The binder covers a mostly helical surface of a Transglycosylase SLT domain-containing protein from Acidithiobacillus, lying along a helix rich in basic residues and reaching an adjoining loop and a hydrophobic patch.

Target sequence: MRPFLLRMAMIFTFSGVTGIANAATLDSQQNGILKEAVKVGQQIGIGLNLAGVVFQESSFGLQPNSPGHFGVGSVGYLAWTTVIARHPWLKPYFKHKNWASTLISDPSISLWVAGYYLQYCRQRAANWRQALLMYRYGCPQDQGMYPTRVKHRIAQIHGLLKVDYQP

Starting minibinder, 84 residues: MKLSEYEKEFRELFDSHPLPADPDFSAAMAEYFNGIERMIAVLKAAGIKEMDKDDPEYKRLSKINKKADDRFDRLVDEINRDYK

Predicted structure:
């Protein structure tokens, strides 16, 4: 009982300090990707979930992807094939058959592919938590922190967008 | 999923993701973090090594955490109404 209460107090104190330091700075390239992710997400009906994923996966293009995943949304091969099969009008953008290189070099195409895959995950899932688990792990799971990470990123994005839209 | 992997994901999230500045998000996320830490401690004390959805203690603890997670989801849904 006592050690648990002490750990709870430490968690609250630590979390508050680091939150302030990380909220302040996106460079101009990151902001461009954020704005485009918001626009794409709105156009395909998934809201800020796309921007949240892109923030979590690559910090809007600033950070590297995990192995086998590419572009600002960290799209893997199976996600890419799913999107192309469902959206064949995207196929000409990959006519050299180098799907990973295209996603790395073209953030706009990368955002559309990630967006369509996230939308696909949402269509197959009961809720956004399950959709995000599917996006990250390739299958629905009850356990994992990825949805919490993305929801946290959406909260940060909300703060960023409120500042930018001052009339 | 192994409990050790789940705990590793929690530690990475806790260490790398500061609480949001918005007080409602901050409160919901802090409640969820405290719930996860409590669940990990109870499962470890019980000698459990797998996140087994059929385990009664896991089910009980997950139900408690779901309330905080649902609160966070509702806040996110409110934001998203402006972007649909």
């Amino acid at each position: 009982m006592r050690p648990f209460l002490l750990r709870m107090a430490m968690i609250f104190t630590f979390s508050g300090v680091t939150g302030i330091a990380n909220a302040a700075t996106l460079d101009s390239q990151q902001n461009g990707i954020l704005k485009e992710a918001v626009k794409v997400g709105q156009q395909i009906g998934i809201g800020l979930n796309l921007a949240g994923v892109v923030f979590q996966e690559s910090s809007f293009g600033l950070q590297p992807n995990s192995p086998g995943h590419f572009g600002v949304g960290s799209v893997g091969y199976l996600a890419w094939t799913t999107v192309i099969a469902r959206h064949p009008w995207l196929k000409p953008y990959f006519k050299h058959k180098n799907w990973a290189s295209t996603l790395i070099s073209d953030p706009s195409i990368s955002l559309w592919v990630a967006g369509y895959y996230l939308q696909y995950c949402r269509q197959r899932a009961a809720n956004w938590r399950q959709a995000l688990l599917m996006y990250r792990y390739g299958c629905p799971q009850d356990q994992g922190m990825y949805p919490t990470r993305v929801k946290h990123r959406i909260a940060q994005i909300h703060g960023l967008l409120k500042v930018d839209y001052q009339p | 999923m192994k409990l050790s992997e789940y705990e590793k994901e929690f530690r990475e999230l806790f260490d790398s993701h500061p609480l949001p500045a918005d007080p409602d998000f901050s409160a919901a996320m802090a409640e969820y973090f405290n719930g996860i830490e409590r669940m990990i401690a109870v499962l470890k004390a019980a000698g459990i090594k797998e996140m087994d959805k059929d385990d009664p203690e896991y089910k009980r603890l997950s139900k408690i955490n779901k309330k905080a997670d649902d609160r966070f989801d509702r806040l996110v849904d409110e934001i998203n109404r402006d972007y649909k």

All structures and binding outcomes here are computed predictions, not laboratory measurements. Each round changes binder residues in the parent sequence, the best design so far.

## Round 1

Problem: Binder Arg38, in helix 2, has no steady target contact. What is the likely effect of R38K?

Solution: Likely no real change in predicted binding. Lysine finds no steady partner either, and the parent sequence stays.

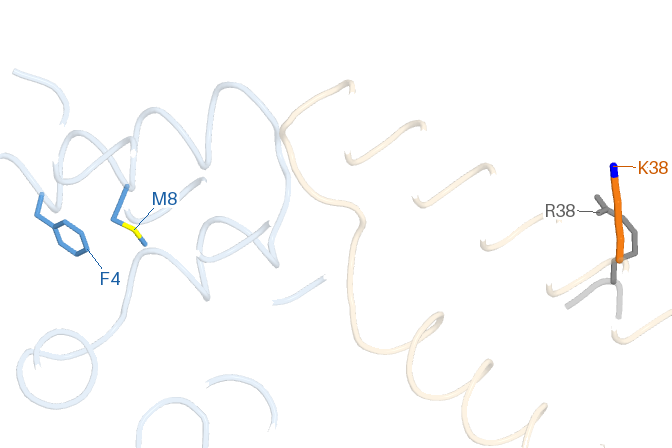
R38K with target Phe4 and Met8, showing the old side chain in gray, the new in orange and the target's in blue. These views use one predicted model apiece and draw its polar contacts as dashes; the description keeps to bonds found in a majority of the models.

## Round 2

Problem: Binder Tyr58, in helix 3, rests against and hydrogen-bonds to target Gln143. Is Y58E expected to gain or lose affinity?

Solution: Likely neither, so it is not kept. Glutamate preserves the hydrogen bond, suggesting that the ring's packing adds little.

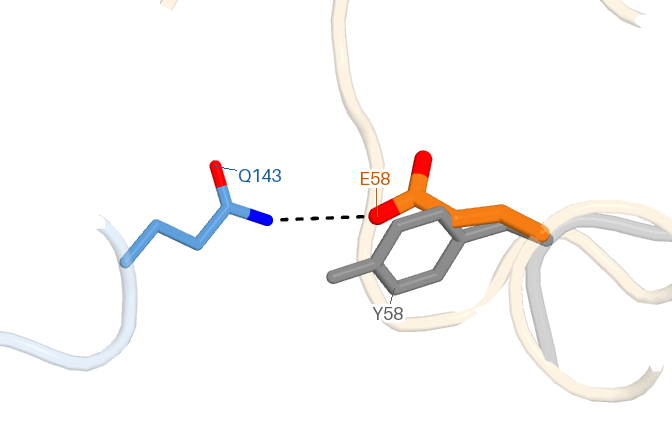
Y58E with target Gln143.

## Round 3

Problem: Binder Leu19 grazes target His152, while binder Phe14 and Asn34 lack steady contacts. Would weaker binding be predicted for F14V, L19K and N34R?

Solution: No, comparable binding is predicted. None of the replacements engages the target steadily, and the parent sequence stands.

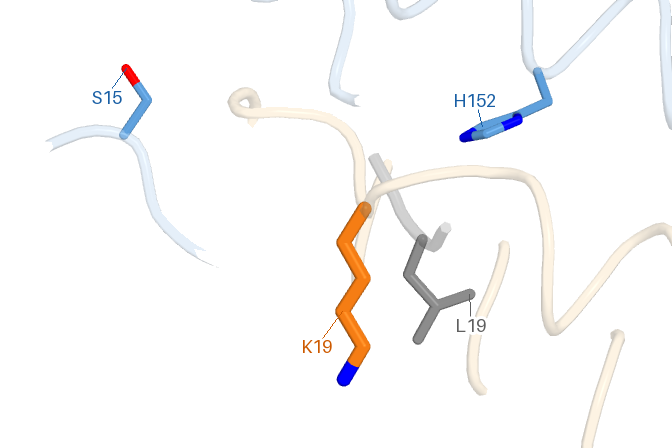
L19K with target Ser15 and His152.

## Round 4

Problem: Binder loop residue His17 touches target His152 and hydrogen-bonds to Arg153. In binder helix 3, Lys66 has no steady partner and Asp82 skims target Gln42. Can H17M, K66D and D82R be expected to out-bind the parent sequence?

Solution: Yes, by a large predicted margin, and all three carry forward. Met17 still touches target His152, Asp66 brushes target Arg129, and Arg82 brushes target His158 and Tyr165. The binder shifts, bringing its Asp22 to target His158 and its Phe33 to target Thr148. This reseating may explain the gain, but no single change can claim it.

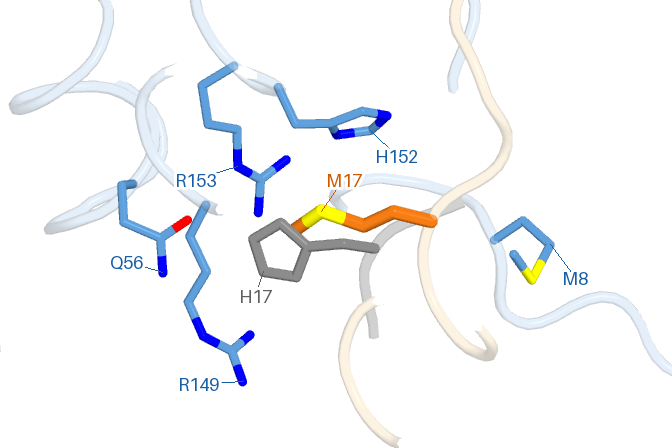
H17M with target Arg149, His152 and Arg153.

## Round 5

Problem: Binder Leu13 and Phe33 both touch target Thr148. Binder Tyr83 lies against target Leu48, Leu161 and Tyr165 and hydrogen-bonds to His158. What is the likely effect of L13I, F33M and Y83F?

Solution: Likely no real change, so none is kept. Ile13 and Met33 still reach target Thr148, but Phe83 retains only target Leu161. Polar contacts regained by binder Glu9 and Glu12 may compensate.

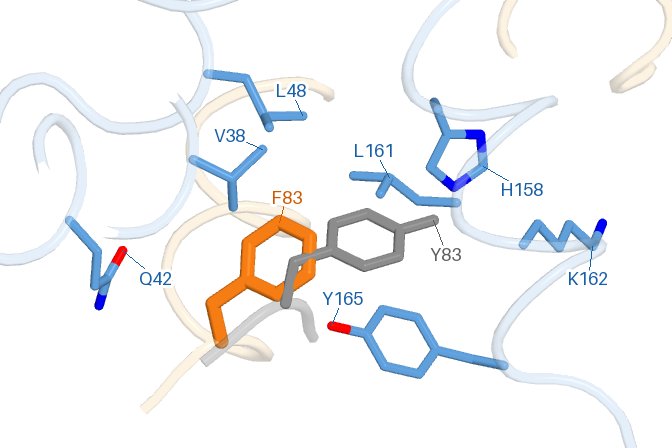
Y83F with target Leu48, His158 and Leu161.

## Round 6

Problem: Binder loop residue Phe25 sits against target Ala155 and His158. Is F25D expected to gain or lose affinity?

Solution: Likely to lose a great deal, so it is dropped. No reliable pose emerges, but replacing a packed ring with a charge that prefers water is plausibly costly.

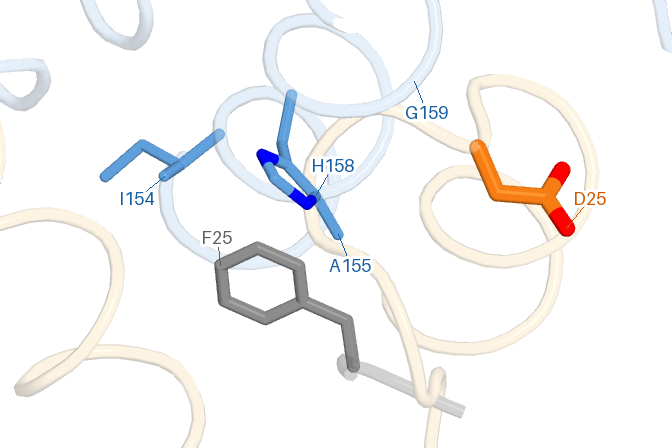
F25D laid onto the earlier pose, with target Ala155 and His158.

## Round 7

Problem: Binder Met1 grazes target Gln143, binder Met51 rests against it, and binder Phe10 meets target Met145. Would weaker binding be expected from M1H, F10V and M51L?

Solution: Yes, much weaker binding is predicted, and the parent sequence stays. His1 has no steady contact, Leu51 only skims target Gln143, and Val10 still meets target Met145. Reduced packing along this target segment may be responsible.

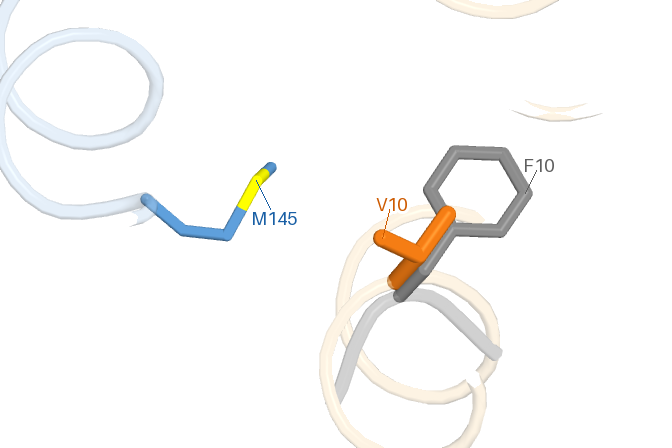
F10V with target Met145.

## Round 8

Problem: Binder loop residue Asp22 hydrogen-bonds to target His158 and forms a salt bridge with target Lys162. Can D22E be expected to out-bind the parent sequence?

Solution: No, it is predicted to fall short and is discarded. Glu22 touches His158 but loses both polar links, and binder Tyr83 loses its hydrogen bonds there too. With charge unchanged, the extra length probably spoils the geometry.

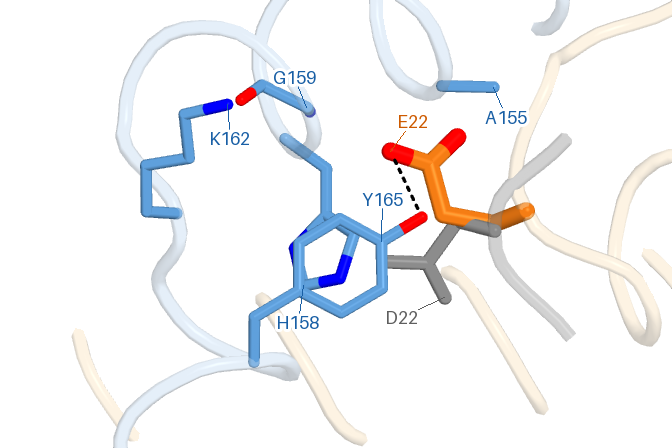
D22E with target His158 and Lys162.

## Round 9

Problem: The binder's terminal Lys84 only brushes target Gln42. What is the likely effect of K84Y?

Solution: A predicted gain in binding, and the change carries forward. Tyr84 settles against target Val38, Leu48, Leu161 and Tyr165, hydrogen-bonding to target His158 and, through its backbone, Gln42. It partly takes over from binder Tyr83. A ring with a polar tip seems suited to this hydrophobic patch edged by histidine.

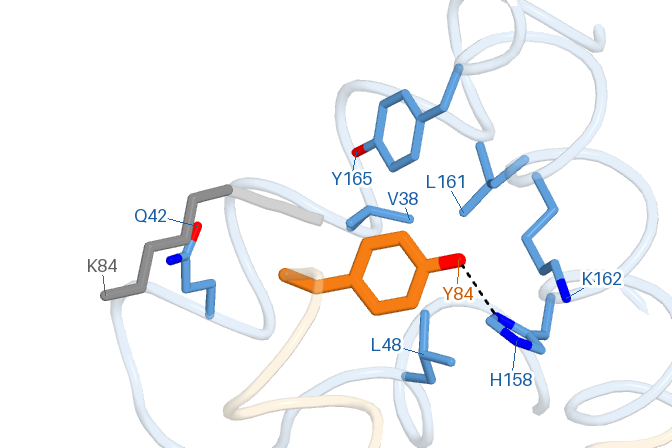
K84Y with target Val38, Leu48, His158 and Leu161.

## Round 10

Problem: Binder Met17 touches target His152, binder Leu19 touches target Met8, and binder Asp73 forms a salt bridge with target Lys151. Are M17I, L19A and D73F predicted to raise or lower affinity?

Solution: They are predicted to lower it sharply, so all are dropped. Ile17 keeps its partner and Ala19 meets target Phe12. Phe73 lies against target Arg129 and Lys151 without balancing their charge, one plausible cause among the three changes.

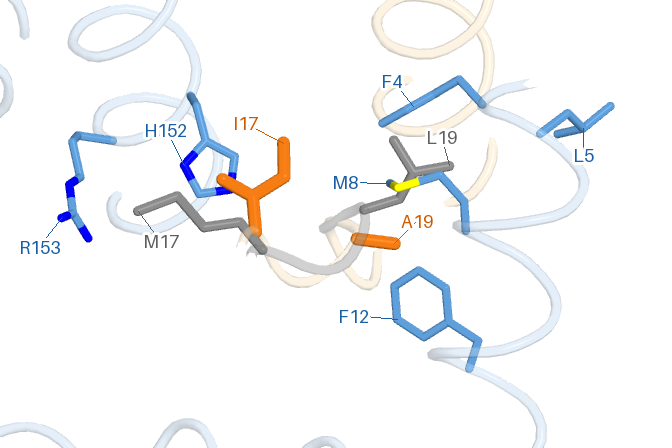
L19A and M17I with target Met8, Phe12 and His152.

## Round 11

Problem: Binder Asp52 and Tyr58 lightly touch target Asp142, the tyrosine also skimming target Gln143. Would weaker binding be predicted for D52R and Y58K?

Solution: Yes, weaker binding is predicted, and neither is kept. Arg52 has no steady partner, yet Lys58 gains a salt bridge to Asp142 and a hydrogen bond to Gln143. The contacts do not explain the loss.

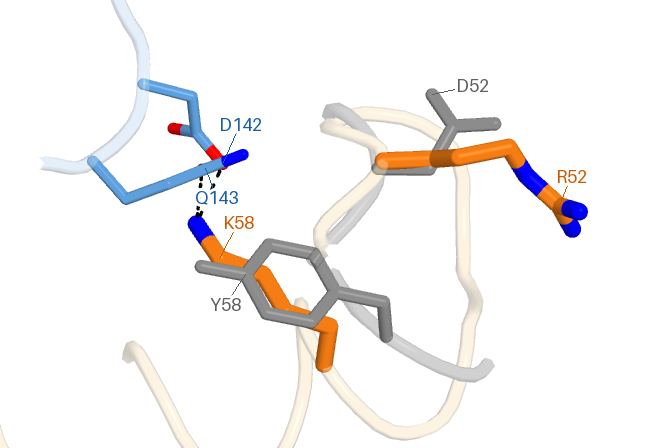
Y58K and D52R with target Asp142 and Gln143.

## Round 12

Problem: Binder Leu19 touches target Met8, and binder Tyr84 covers the hydrophobic patch. Can L19E and Y84Q be expected to out-bind the parent sequence?

Solution: No, the pair is predicted to fall short and is set aside. Glu19 meets target Leu5, and Gln84 reaches only target Gln42. Losing the ring probably hurts, although binder Tyr83 regains part of the patch.

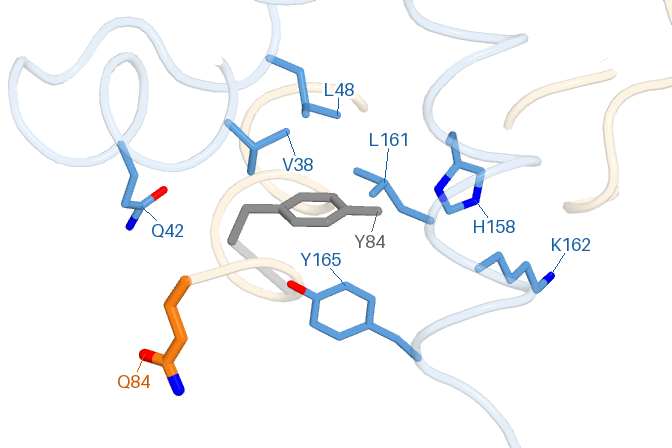
Y84Q with target Gln42, Leu48 and His158.

## Round 13

Problem: Binder Tyr84 both covers that patch and hydrogen-bonds to target His158. What is the likely effect of Y84P alone?

Solution: A large predicted loss in binding, so tyrosine stays. Proline merely grazes target Gln42 and Tyr165, and is presumably too short and rigid to substitute.

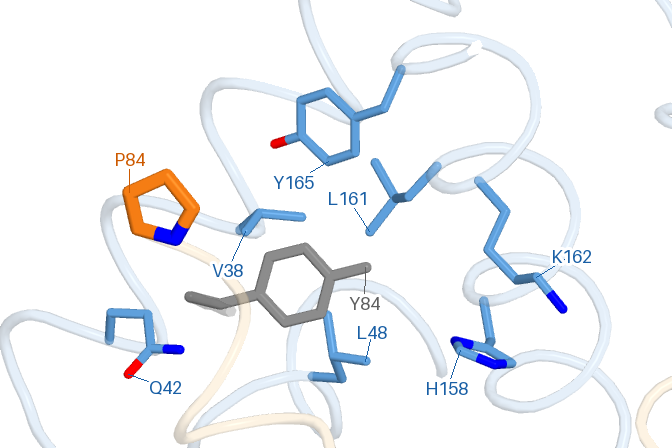
Y84P with target Gln42, His158 and Tyr165.

## Round 14

Problem: Binder loop residue Lys53 touches target Asp142 and hydrogen-bonds to it through its own backbone. Is K53E expected to gain or lose affinity?

Solution: Likely to gain, and it joins the parent sequence. Glu53 hydrogen-bonds to target Gln143 instead, perhaps because a carboxylate is a good acceptor for glutamine's amide.

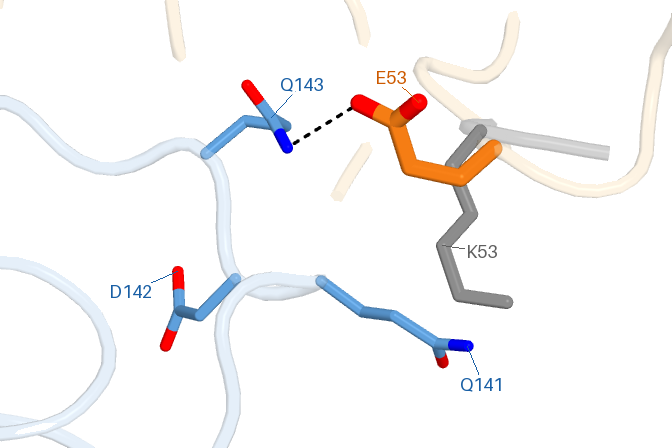
K53E with target Gln141, Asp142 and Gln143.

## Round 15

Problem: Binder Met17 rests on target His152, while binder Asp24 hydrogen-bonds to target His158 and pairs with target Lys162. Would weaker binding be expected from M17H and D24N?

Solution: No, better binding is predicted, and both carry forward. The new residues only graze those partners, so their own contacts do not explain it. A shift in pose may: binder Glu9 gains a salt bridge to target Arg149, and binder Leu13 and Met29 reach target His152 and Lys151, respectively.

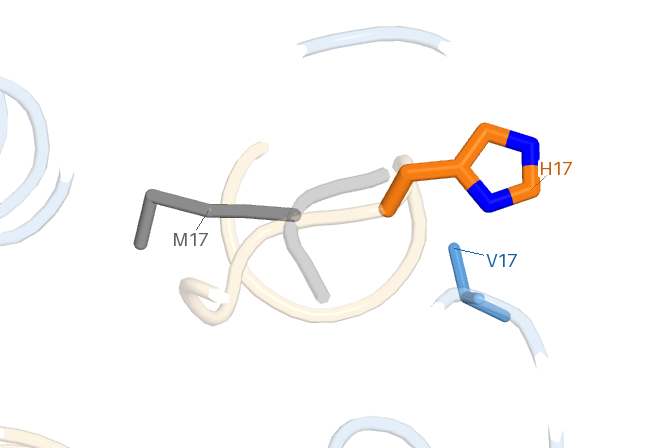
M17H with target Val17.

## Round 16

Problem: Binder Pro18 skims target His152 and Gln156, binder Asp69 forms a salt bridge with target Lys151, and binder Tyr84 covers its patch. Can P18A, D69L and Y84L be expected to out-bind the parent sequence?

Solution: No, they are predicted to fall far short and are dropped. The binder docks differently, with Ala18 at target Gly19 and His152, Leu69 disengaged, and Leu84 on target Ile46. Removing a salt bridge and the ring together may unseat it.

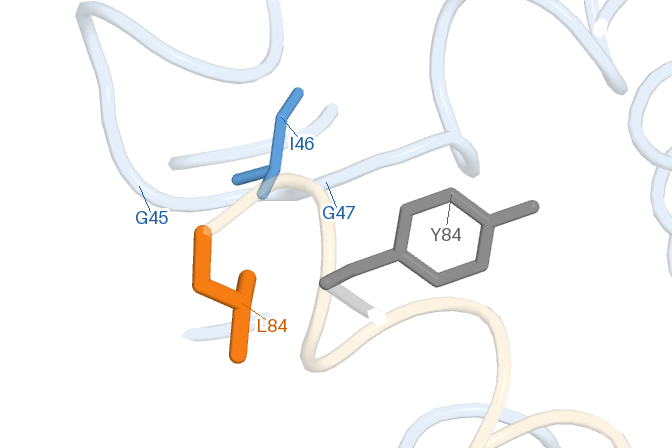
Y84L with target Gly45, Ile46 and Gly47.

## Round 17

Problem: Binder Glu53 hydrogen-bonds to target Gln143, binder Asn80 brushes target Gln42, Gly47 and Leu48, and binder Tyr83 touches target His158. What is the likely effect of E53L, N80L and Y83M?

Solution: A large predicted loss in binding, and none is kept. Leu53 loses contact, while Met83 keeps His158. Leu80 presses on target Gly47 and Leu48, and binder Tyr84 loses Leu48. Either the missing hydrogen bond or the disturbed tyrosine could contribute.

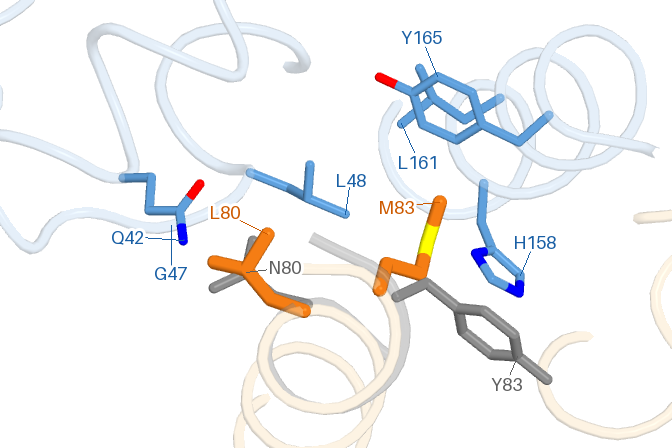
N80L and Y83M with target Gly47, Leu48 and His158.

## What the target wants

The best design comes from round 15 and is predicted to bind far better than the start. It carries D24N, K53E, K66D, D82R and K84Y, with position 17 back to histidine.

Final sequence: MKLSEYEKEFRELFDSHPLPADPNFSAAMAEYFNGIERMIAVLKAAGIKEMDEDDPEYKRLSKINDKADDRFDRLVDEINRRYY

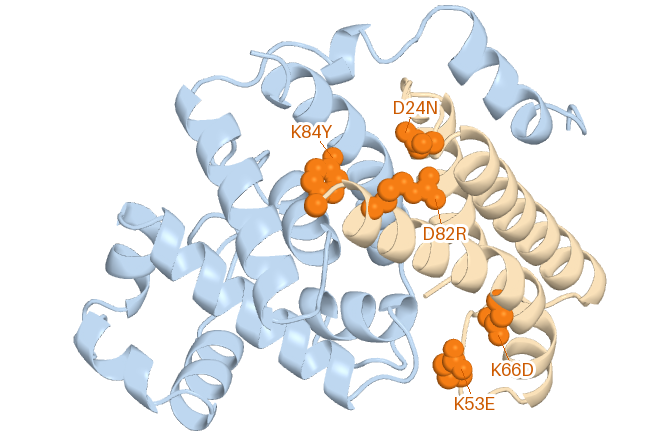
The final complex, with the target pale blue, the binder pale orange and side chains that differ from the start as orange spheres.

The predictions favor hydrophobic binder side chains at 10, 13, 25, 29, 33 and 72, along the target helix from Met145 to Ala155, though only Phe25 is tested alone. They favor tyrosine at binder position 84 for the patch around target Leu48 and Leu161, and glutamate at binder position 53 facing target Gln143. Binder Asp69 and Asp73 appear to suit target Lys151, on evidence from combined changes.

In the binder, the predictions disfavor aspartate at 25, lengthening Asp22 to glutamate, and removing the ring at 84. Less certainly, they also disfavor hydrophobic replacements for the acids at 53, 69 and 73, and positive charges placed together at 52 and 58.